Client: The target is a DinB family protein from Micrococcales.

Target sequence: MERTDAATLVYVSYGWRDFGTGHLDEVCDECGFDSRCAEFDVDLRTAIAALCHLAGDSRAGSRPEPGTWSADEYVAHCLDQVGEAISVIDNGRPEPKAVVSGLEDADHQVKSLLSRVAGTDSHRQIDVGGPFPASPAWMLAHLLHDLEHHVLDIRRGYAKLGLERVAGRTIER

Starting minibinder: GGLPPPFDNLIGAQHVPFMLMVLMETGDIDKALEEALEEVEEYIEDEEEREALKEFLREEAEKVKEQMARQ

Backbone model:
């Protein structure tokens, strides 16, 4: 059965796309994420390390503007997403989320998760109670995108804080 | 910047591929959007997350309509 070409030619700013591989791949025009290019065992740990570095910045507690999260808020969200992915992959359910107590713990638990996924069918269907089936590969791709996207969000937030400081402070120095 | 709030959890994130699946099956983006919005009411308990996801889906469906019209 042929898929309709209309669906394969359309894109959203963040979403899933059919590249003819038998499954949807997650892509994001804003941050450049593409799950076809992902190396989960390297990339997840790299993203967590980047979050660790960013979380150590003195600006981590500052929102760049009222409607935009601080680095600390993005990190808390990322820890929750790690916990959700672990729970879905291990237990077939998003709740209760695995408890992830910090970025060092996230690195440890992701490393262990990747080891448990290795050698298994990463495309097996997991019925998580939503409108679309998940899989270990889907969960890892979605998690990786979330972490990498929020690395970008934090960097942009820090840049905005720097620009606002220059505009407000340089005049008064 | 940043991802919309619907991507705070797994169930929220699944509604985009669901909408695209219905579009692929029917060729009808208005029908796909309608079905996705119905699923949001069923699966998303938090009112703020629910309304944010609905608005996101409506915006993305408009982008899809524009893309389809250019083809």
């Amino acid at each position: 059965m042929e898929r309709t070409d209309a669906a394969t030619l359309v894109y959203v700013s963040y979403g899933w796309r059919d590249f003819g591989t038998g499954h949807l791949d997650e892509v994001c025009d804003e941050c450049g994420f593409d799950s076809r290019c992902a190396e989960f065992d390297v990339d997840l740990r790299t993203a967590i390390a980047a979050l660790c570095h960013l979380a150590g910045d003195s600006r981590a507690g500052s929102r760049p503007e009222p409607g935009t999260w601080s680095a600390d808020e993005y990190v808390a969200h990322c820890l929750d997403q790690v916990g959700e992915a672990i729970s879905v992959i291990d237990n077939g359910r998003p709740e209760p989320k695995a408890v992830v107590s910090g970025l060092e713990d996230a690195d440890h638990q992701v490393k262990s998760l990747l080891s448990r996924v290795a050698g298994t069918d990463s495309h097996r269907q997991i019925d998580v109670g939503g409108p679309f089936p998940a899989s270990p590969a889907w969960m890892l791709a979605h998690l990786l995108h979330d972490l990498e996207h929020h690395v970008l969000d934090i960097r942009r937030g820090y840049a905005k804080l720097g620009l606002e400081r220059v505009a407000g402070r340089t005049i008064e120095r | 910047g940043g991802l919309p709030p619907p991507f705070d959890n797994l169930i929220g994130a699944q509604h985009v591929p669901f909408m695209l699946m219905v579009l692929m099956e029917t060729g009808d983006i208005d029908k796909a959007l309608e079905e996705a919005l119905e699923e949001v009411e069923e699966y998303i308990e938090d009112e703020e997350e629910r309304e944010a996801l609905k608005e996101f889906l409506r915006e993305e469906a408009e982008k899809v309509k524009e893309q389809m019209a250019r083809q």

Consultant: All the structures and binding outcomes we discuss are computed predictions, not measurements.

Client: The first round makes the binder edits Q14→F and V64→D. What happens?

Consultant: Predicted binding is weaker. Binder Q14 lies against target P131, F132 and W138 and hydrogen-bonds to the F132 backbone, which a phenylalanine side chain cannot do. V64→D puts a charge where valine meets target V10. Either could hurt, but the variant has no reliable placement, so both explanations are inferences.

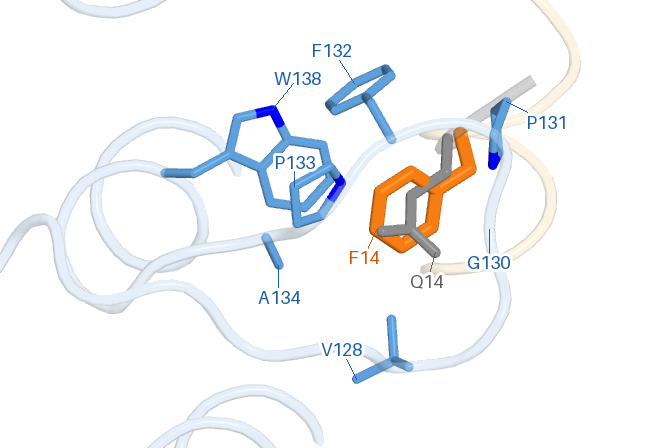
Q14→F near target P131, F132 and W138, with the old side chain gray, the new one orange and target residues blue. In every panel, a dashed line is a polar contact in that particular model; a bond that most other predictions lack is treated as absent in the text.

Client: What about M68→K alone, in the third helix?

Consultant: Predicted affinity decreases. Methionine only grazes target A6, and the lysine variant cannot be placed with confidence, so the contacts don't explain the loss. A charge may be unwelcome in that nonpolar neighborhood.

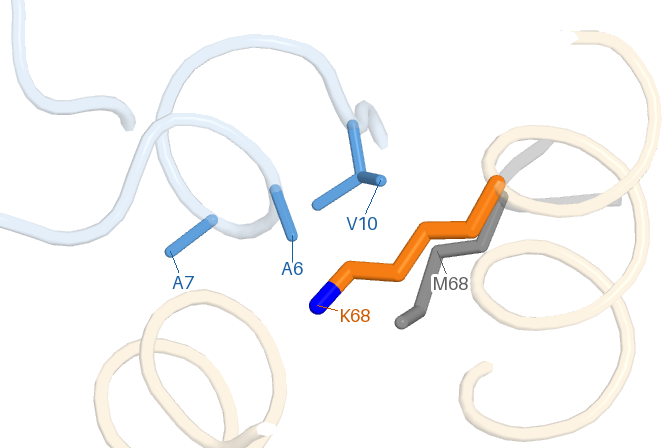
M68→K laid onto the earlier pose, near target A6, A7 and V10.

Client: And F7→D with F18→L?

Consultant: The pair is predicted to weaken binding. Binder F7, in the opening loop, rests against target Y14, and F18, in the first helix, against target P131. Aromatic rings suit both partners, so losing them is a plausible cost, though the new pose is uncertain.

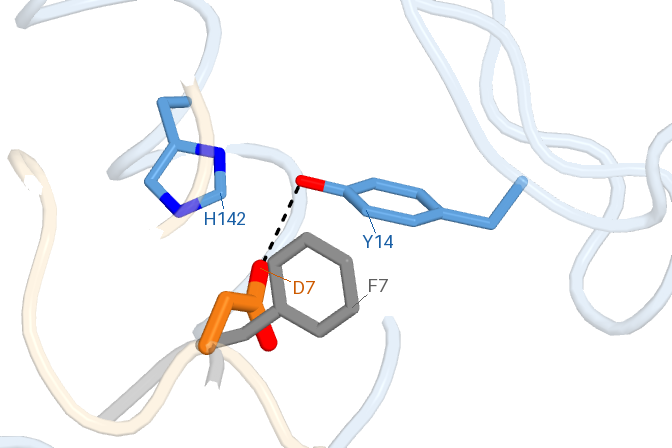
F7→D beside target Y14 and H142.

Client: How do I11→L and E60→I fare?

Consultant: They give weaker predicted binding, with no dependable pose. Binder I11 fits against target V128 and G130, while E60 touches target V12 and hydrogen-bonds to S13. Leucine changes the shape at the first site, and isoleucine removes the polar group at the second. Their effects can't be separated.

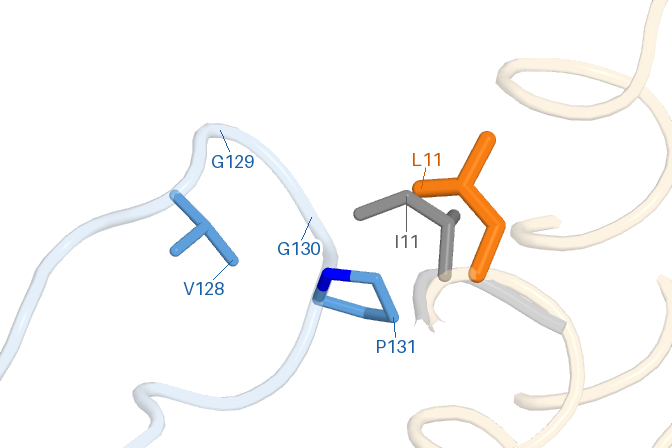
I11→L beside the target loop from V128 to P131.

Client: Suppose N9→R comes with I11→H?

Consultant: Predicted affinity decreases, so the starting sequence remains the best design so far. Binder N9 only brushes target Q81 and E84. Arginine adds length and charge there, and histidine brings polarity toward target V128, but without a trustworthy pose the cause stays open.

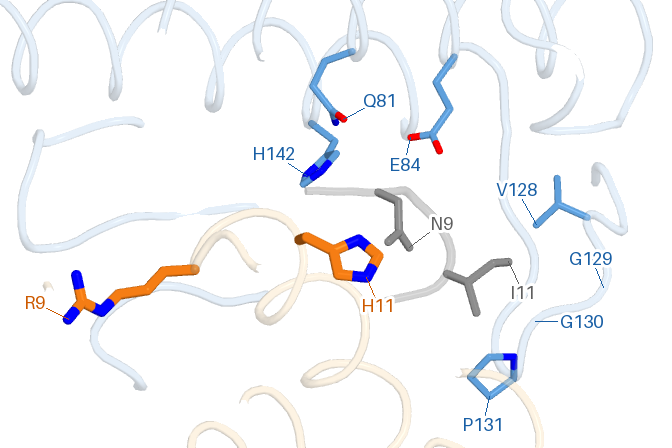
N9→R and I11→H laid onto the earlier pose, near target Q81, E84, V128 and G130.

Client: What do G1→M and N9→S do?

Consultant: Predicted binding is stronger, and both edits are kept. These loop positions stay peripheral: position 1 trades a faint contact with target D153 for one with H149, and serine skims target E84. Elsewhere, binder L20 and V64 gain target Y11 and binder M24 gains target D18, while some third-helix contacts disappear. The benefit may come from a shift in how the binder sits.

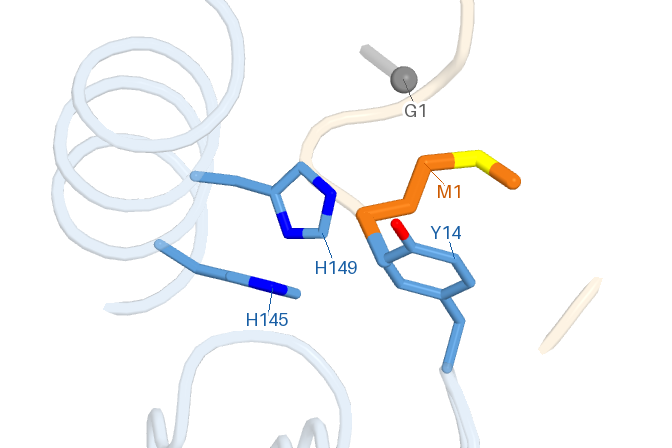
G1→M near target Y14, H145 and H149, with the old binder laid onto the new pose.

Client: Staying at that position, what about M1→Y?

Consultant: It is predicted to weaken binding, so methionine stays. Tyrosine reaches target T68 and R156, and binder Q67 regains a hydrogen bond to the backbone of target Y11. However, binder L20 and V64 lose their contacts with Y11, which may outweigh those gains.

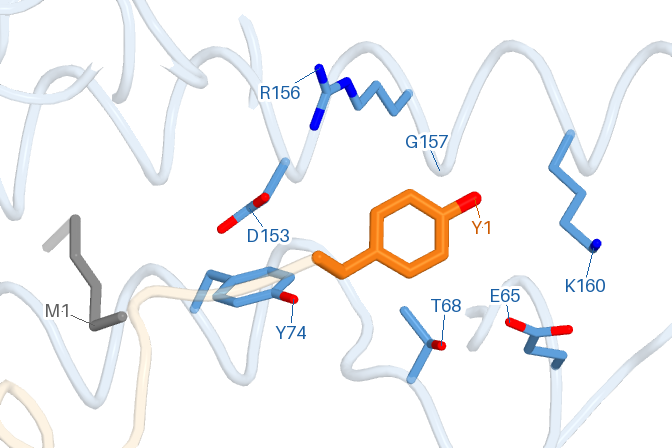
M1→Y near target T68 and R156, with the old binder laid onto the new pose.

Client: The next round combines S9→P and Q14→W.

Consultant: Predicted binding is far weaker, and no convincing pose emerges. Proline constrains a loop position that hardly meets the target, while tryptophan puts bulk where glutamine bonds to the backbone of target F132. Both aromatic replacements of Q14 accompany losses, suggesting glutamine fits this spot, though neither is tested alone.

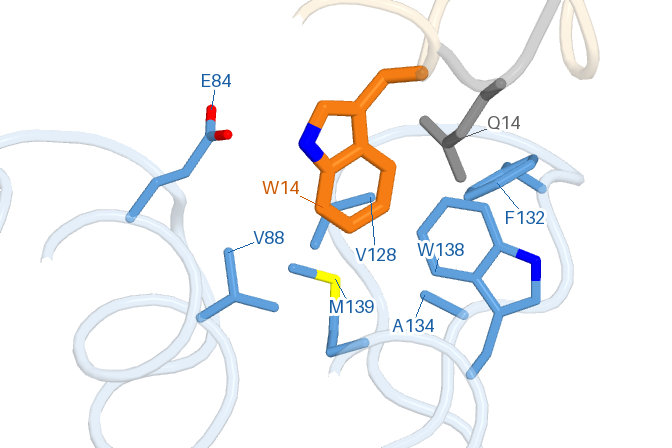
Q14→W among target V128, F132, W138 and M139.

Client: And H15→F, in the first helix?

Consultant: Predicted affinity increases, and the edit joins the best design so far. Both rings lie against target P131, but the less polar phenylalanine probably suits proline's hydrocarbon surface better. Binder M21 also picks up target P133, while binder I11 loses target G130.

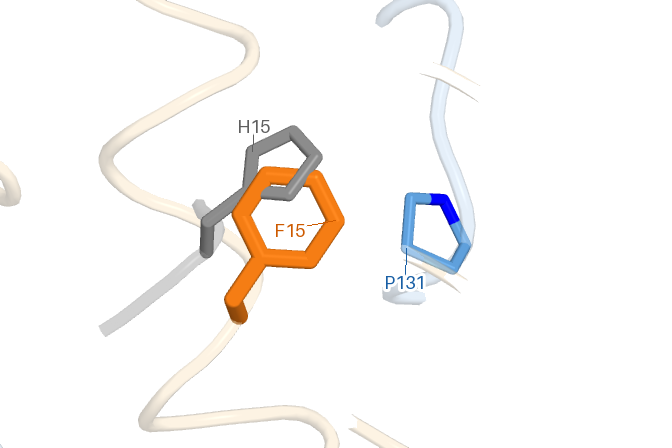
H15→F beside target P131.

Client: What comes of L3→K with F7→H?

Consultant: Predicted binding is weaker. Binder L3 leans on target H150, whereas lysine only grazes target G67. Histidine at position 7 keeps target Y14 but loses H142. Reduced hydrophobic contact in this loop may be responsible, despite new contacts from binder P4 and D8.

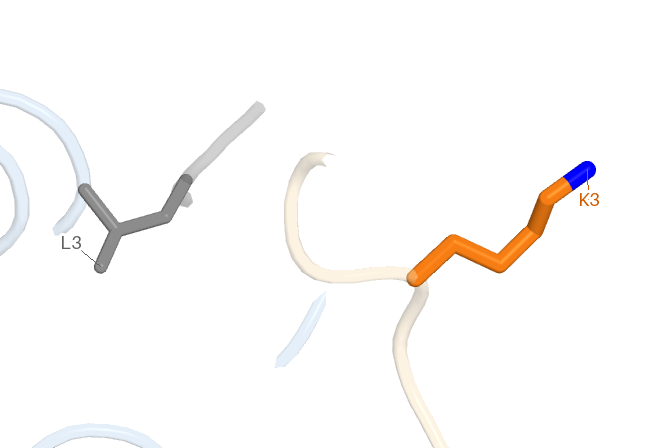
L3→K with the old binder laid onto the new pose and no target residue close enough to draw.

Client: How about L20→F and E39→Y?

Consultant: Predicted affinity decreases sharply. Binder L20 nestles among target V10, W16 and L24, but phenylalanine meets only G15, perhaps because the ring doesn't fit that space. In the second helix, E39 touches target P131, while tyrosine finds no lasting partner. Both sites lose contacts, so neither takes sole blame.

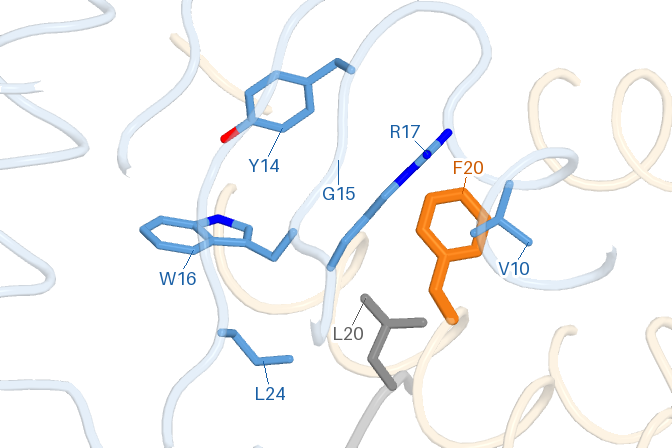
L20→F near target V10, G15, W16 and L24.

Client: And A13→L together with M24→L?

Consultant: Predicted binding is essentially unchanged, and neither edit is kept. Leucine at 13 retains target W138 and H142 but loses W16, and leucine at 24 meets target D18 just as methionine does. The extra bulk at 13 brings no new partner.

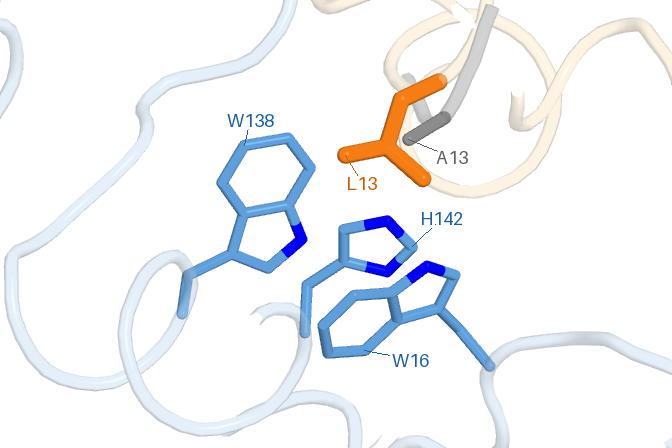
A13→L beside target W16, W138 and H142.

Client: What follows from F7→G and K63→R?

Consultant: They are predicted to weaken binding. Glycine removes the ring that contacts target Y14 and H142, and arginine fails to keep lysine's hydrogen bond to target S13. Every replacement of binder F7 accompanies a loss, though always alongside another edit.

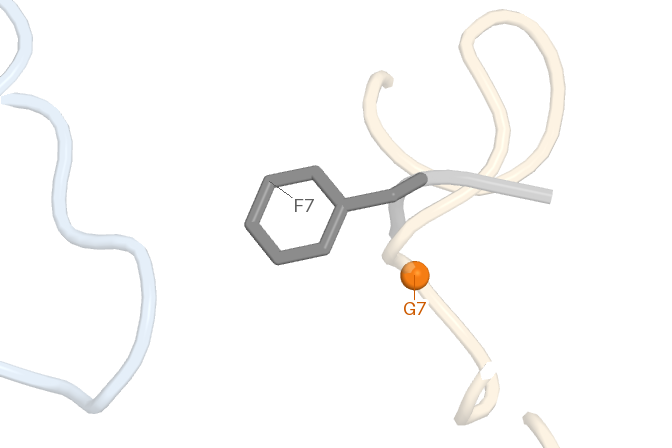
F7→G with the old binder laid onto the new pose and no target residue near enough to show.

Client: What about A13→G with F56→H?

Consultant: Predicted binding is much weaker, and the pose becomes unreliable. Binder A13 tucks against target W16, W138 and H142, and binder F56, in the third helix, against target Y14. Glycine removes a methyl group and tends to loosen helices, while histidine makes an aromatic contact more polar. Either could contribute.

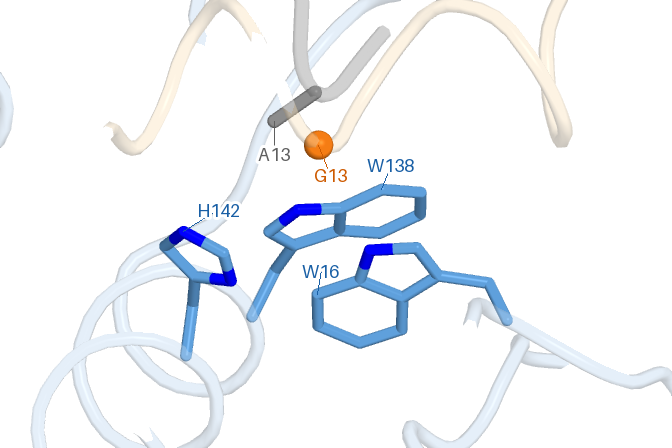
A13→G near target W16, W138 and H142.

Client: Next come G2→H and V16→M.

Consultant: Together they are predicted to strengthen binding, and both carry forward. Glycine scarcely reaches the target, whereas histidine lies against target Y14 and H149. In the first helix, the longer methionine keeps target W16 and adds G15. Binder P5 also gains target H77 and H150, and D8 gains a backbone hydrogen bond with target Q81, suggesting a better seated opening loop.

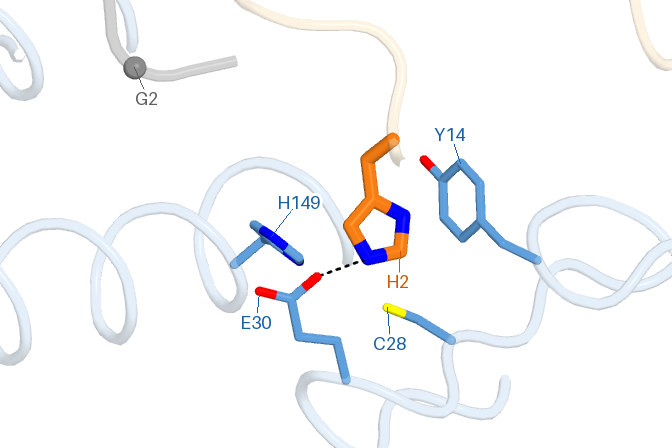
G2→H near target Y14 and H149, with the old binder laid onto the new pose.

Client: What does P17→H do by itself?

Consultant: Predicted affinity increases, making this the best design so far. Proline contacts target W16, F132 and W138. Histidine keeps W16, exchanges the others for Y11 and L24, and hydrogen-bonds to Y11. Longer reach may help, as may removing a proline from a helix, even though binder Q14 loses target G130 and P131.

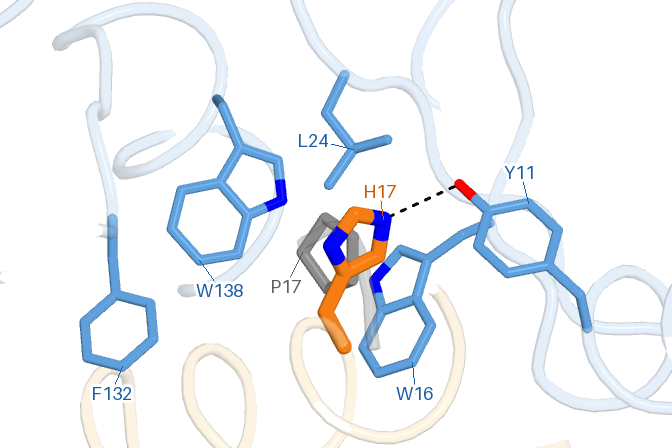
P17→H among target Y11, W16, L24, F132 and W138.

Client: And I11→N with H17→M?

Consultant: Predicted binding is stronger, and both are kept. Methionine gives up the bond to target Y11 but contacts W16, L24 and F132, a hydrophobic cluster that plausibly suits a flexible nonpolar chain. Asparagine loses isoleucine's contacts with target E84 and P94 and forms no steady replacement, while binder L10 shifts toward target P94 and V128. The credit belongs to the pair.

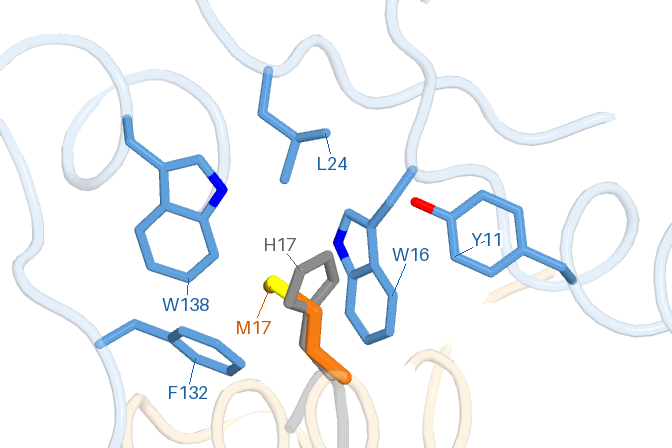
H17→M among target W16, L24 and F132.

Client: How do P5→V and F18→A turn out?

Consultant: Predicted affinity decreases greatly, with no credible pose. Binder P5 sits against target W69, H77 and H150, and binder F18 covers target P131 and F132. Valine lacks proline's hold on the loop's shape, and alanine lacks the aromatic ring, so two separate patches may suffer at once.

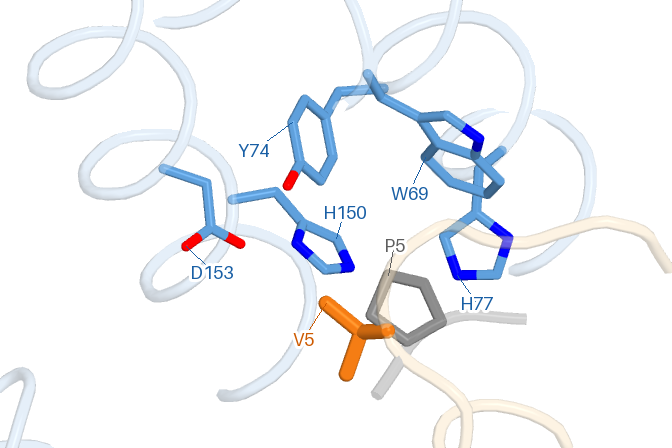
P5→V laid onto the earlier pose, near target W69, H77 and H150.

Client: Which design is best overall?

Consultant: The one from the I11→N and H17→M round. Relative to the start, it carries G1→M, G2→H, N9→S, I11→N, H15→F, V16→M and P17→M. Its predicted binding is far stronger, and its interface is modelled with confidence.

Final sequence: MHLPPPFDSLNGAQFMMFMLMVLMETGDIDKALEEALEEVEEYIEDEEEREALKEFLREEAEKVKEQMARQ

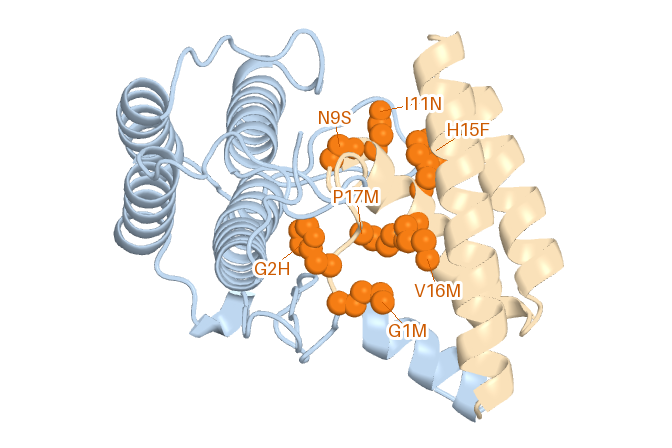
The whole final complex, with the target pale blue, the binder pale orange and side chains that differ from the start as orange spheres.

Client: So what does this target want from a binder?

Consultant: The predictions favor a largely hydrophobic first helix. Binder F15 and F18 put rings against target P131, while M16, M17 and L20 surround target W16 with nonpolar, nonaromatic chains. Binder L10 and A13 meet target W138, with alanine apparently large enough, and Q14 supplies a hydrogen bond to the backbone of target F132.

In the opening loop, they favor histidine at 2, proline at 5 and aspartate at 8 facing the target's histidine-rich surface, and leucine at 3 against target Y14 and W16. The third helix adds hydrogen bonds from binder E60 to target Y14 and from binder Q67 to target S13.

They argue against tyrosine at binder position 1 and lysine at 68, each tested alone. Paired edits give more tentative warnings: avoid aromatics at 14 or 20, glycine at 13, lysine at 3, and replacing P5, F7 or F18.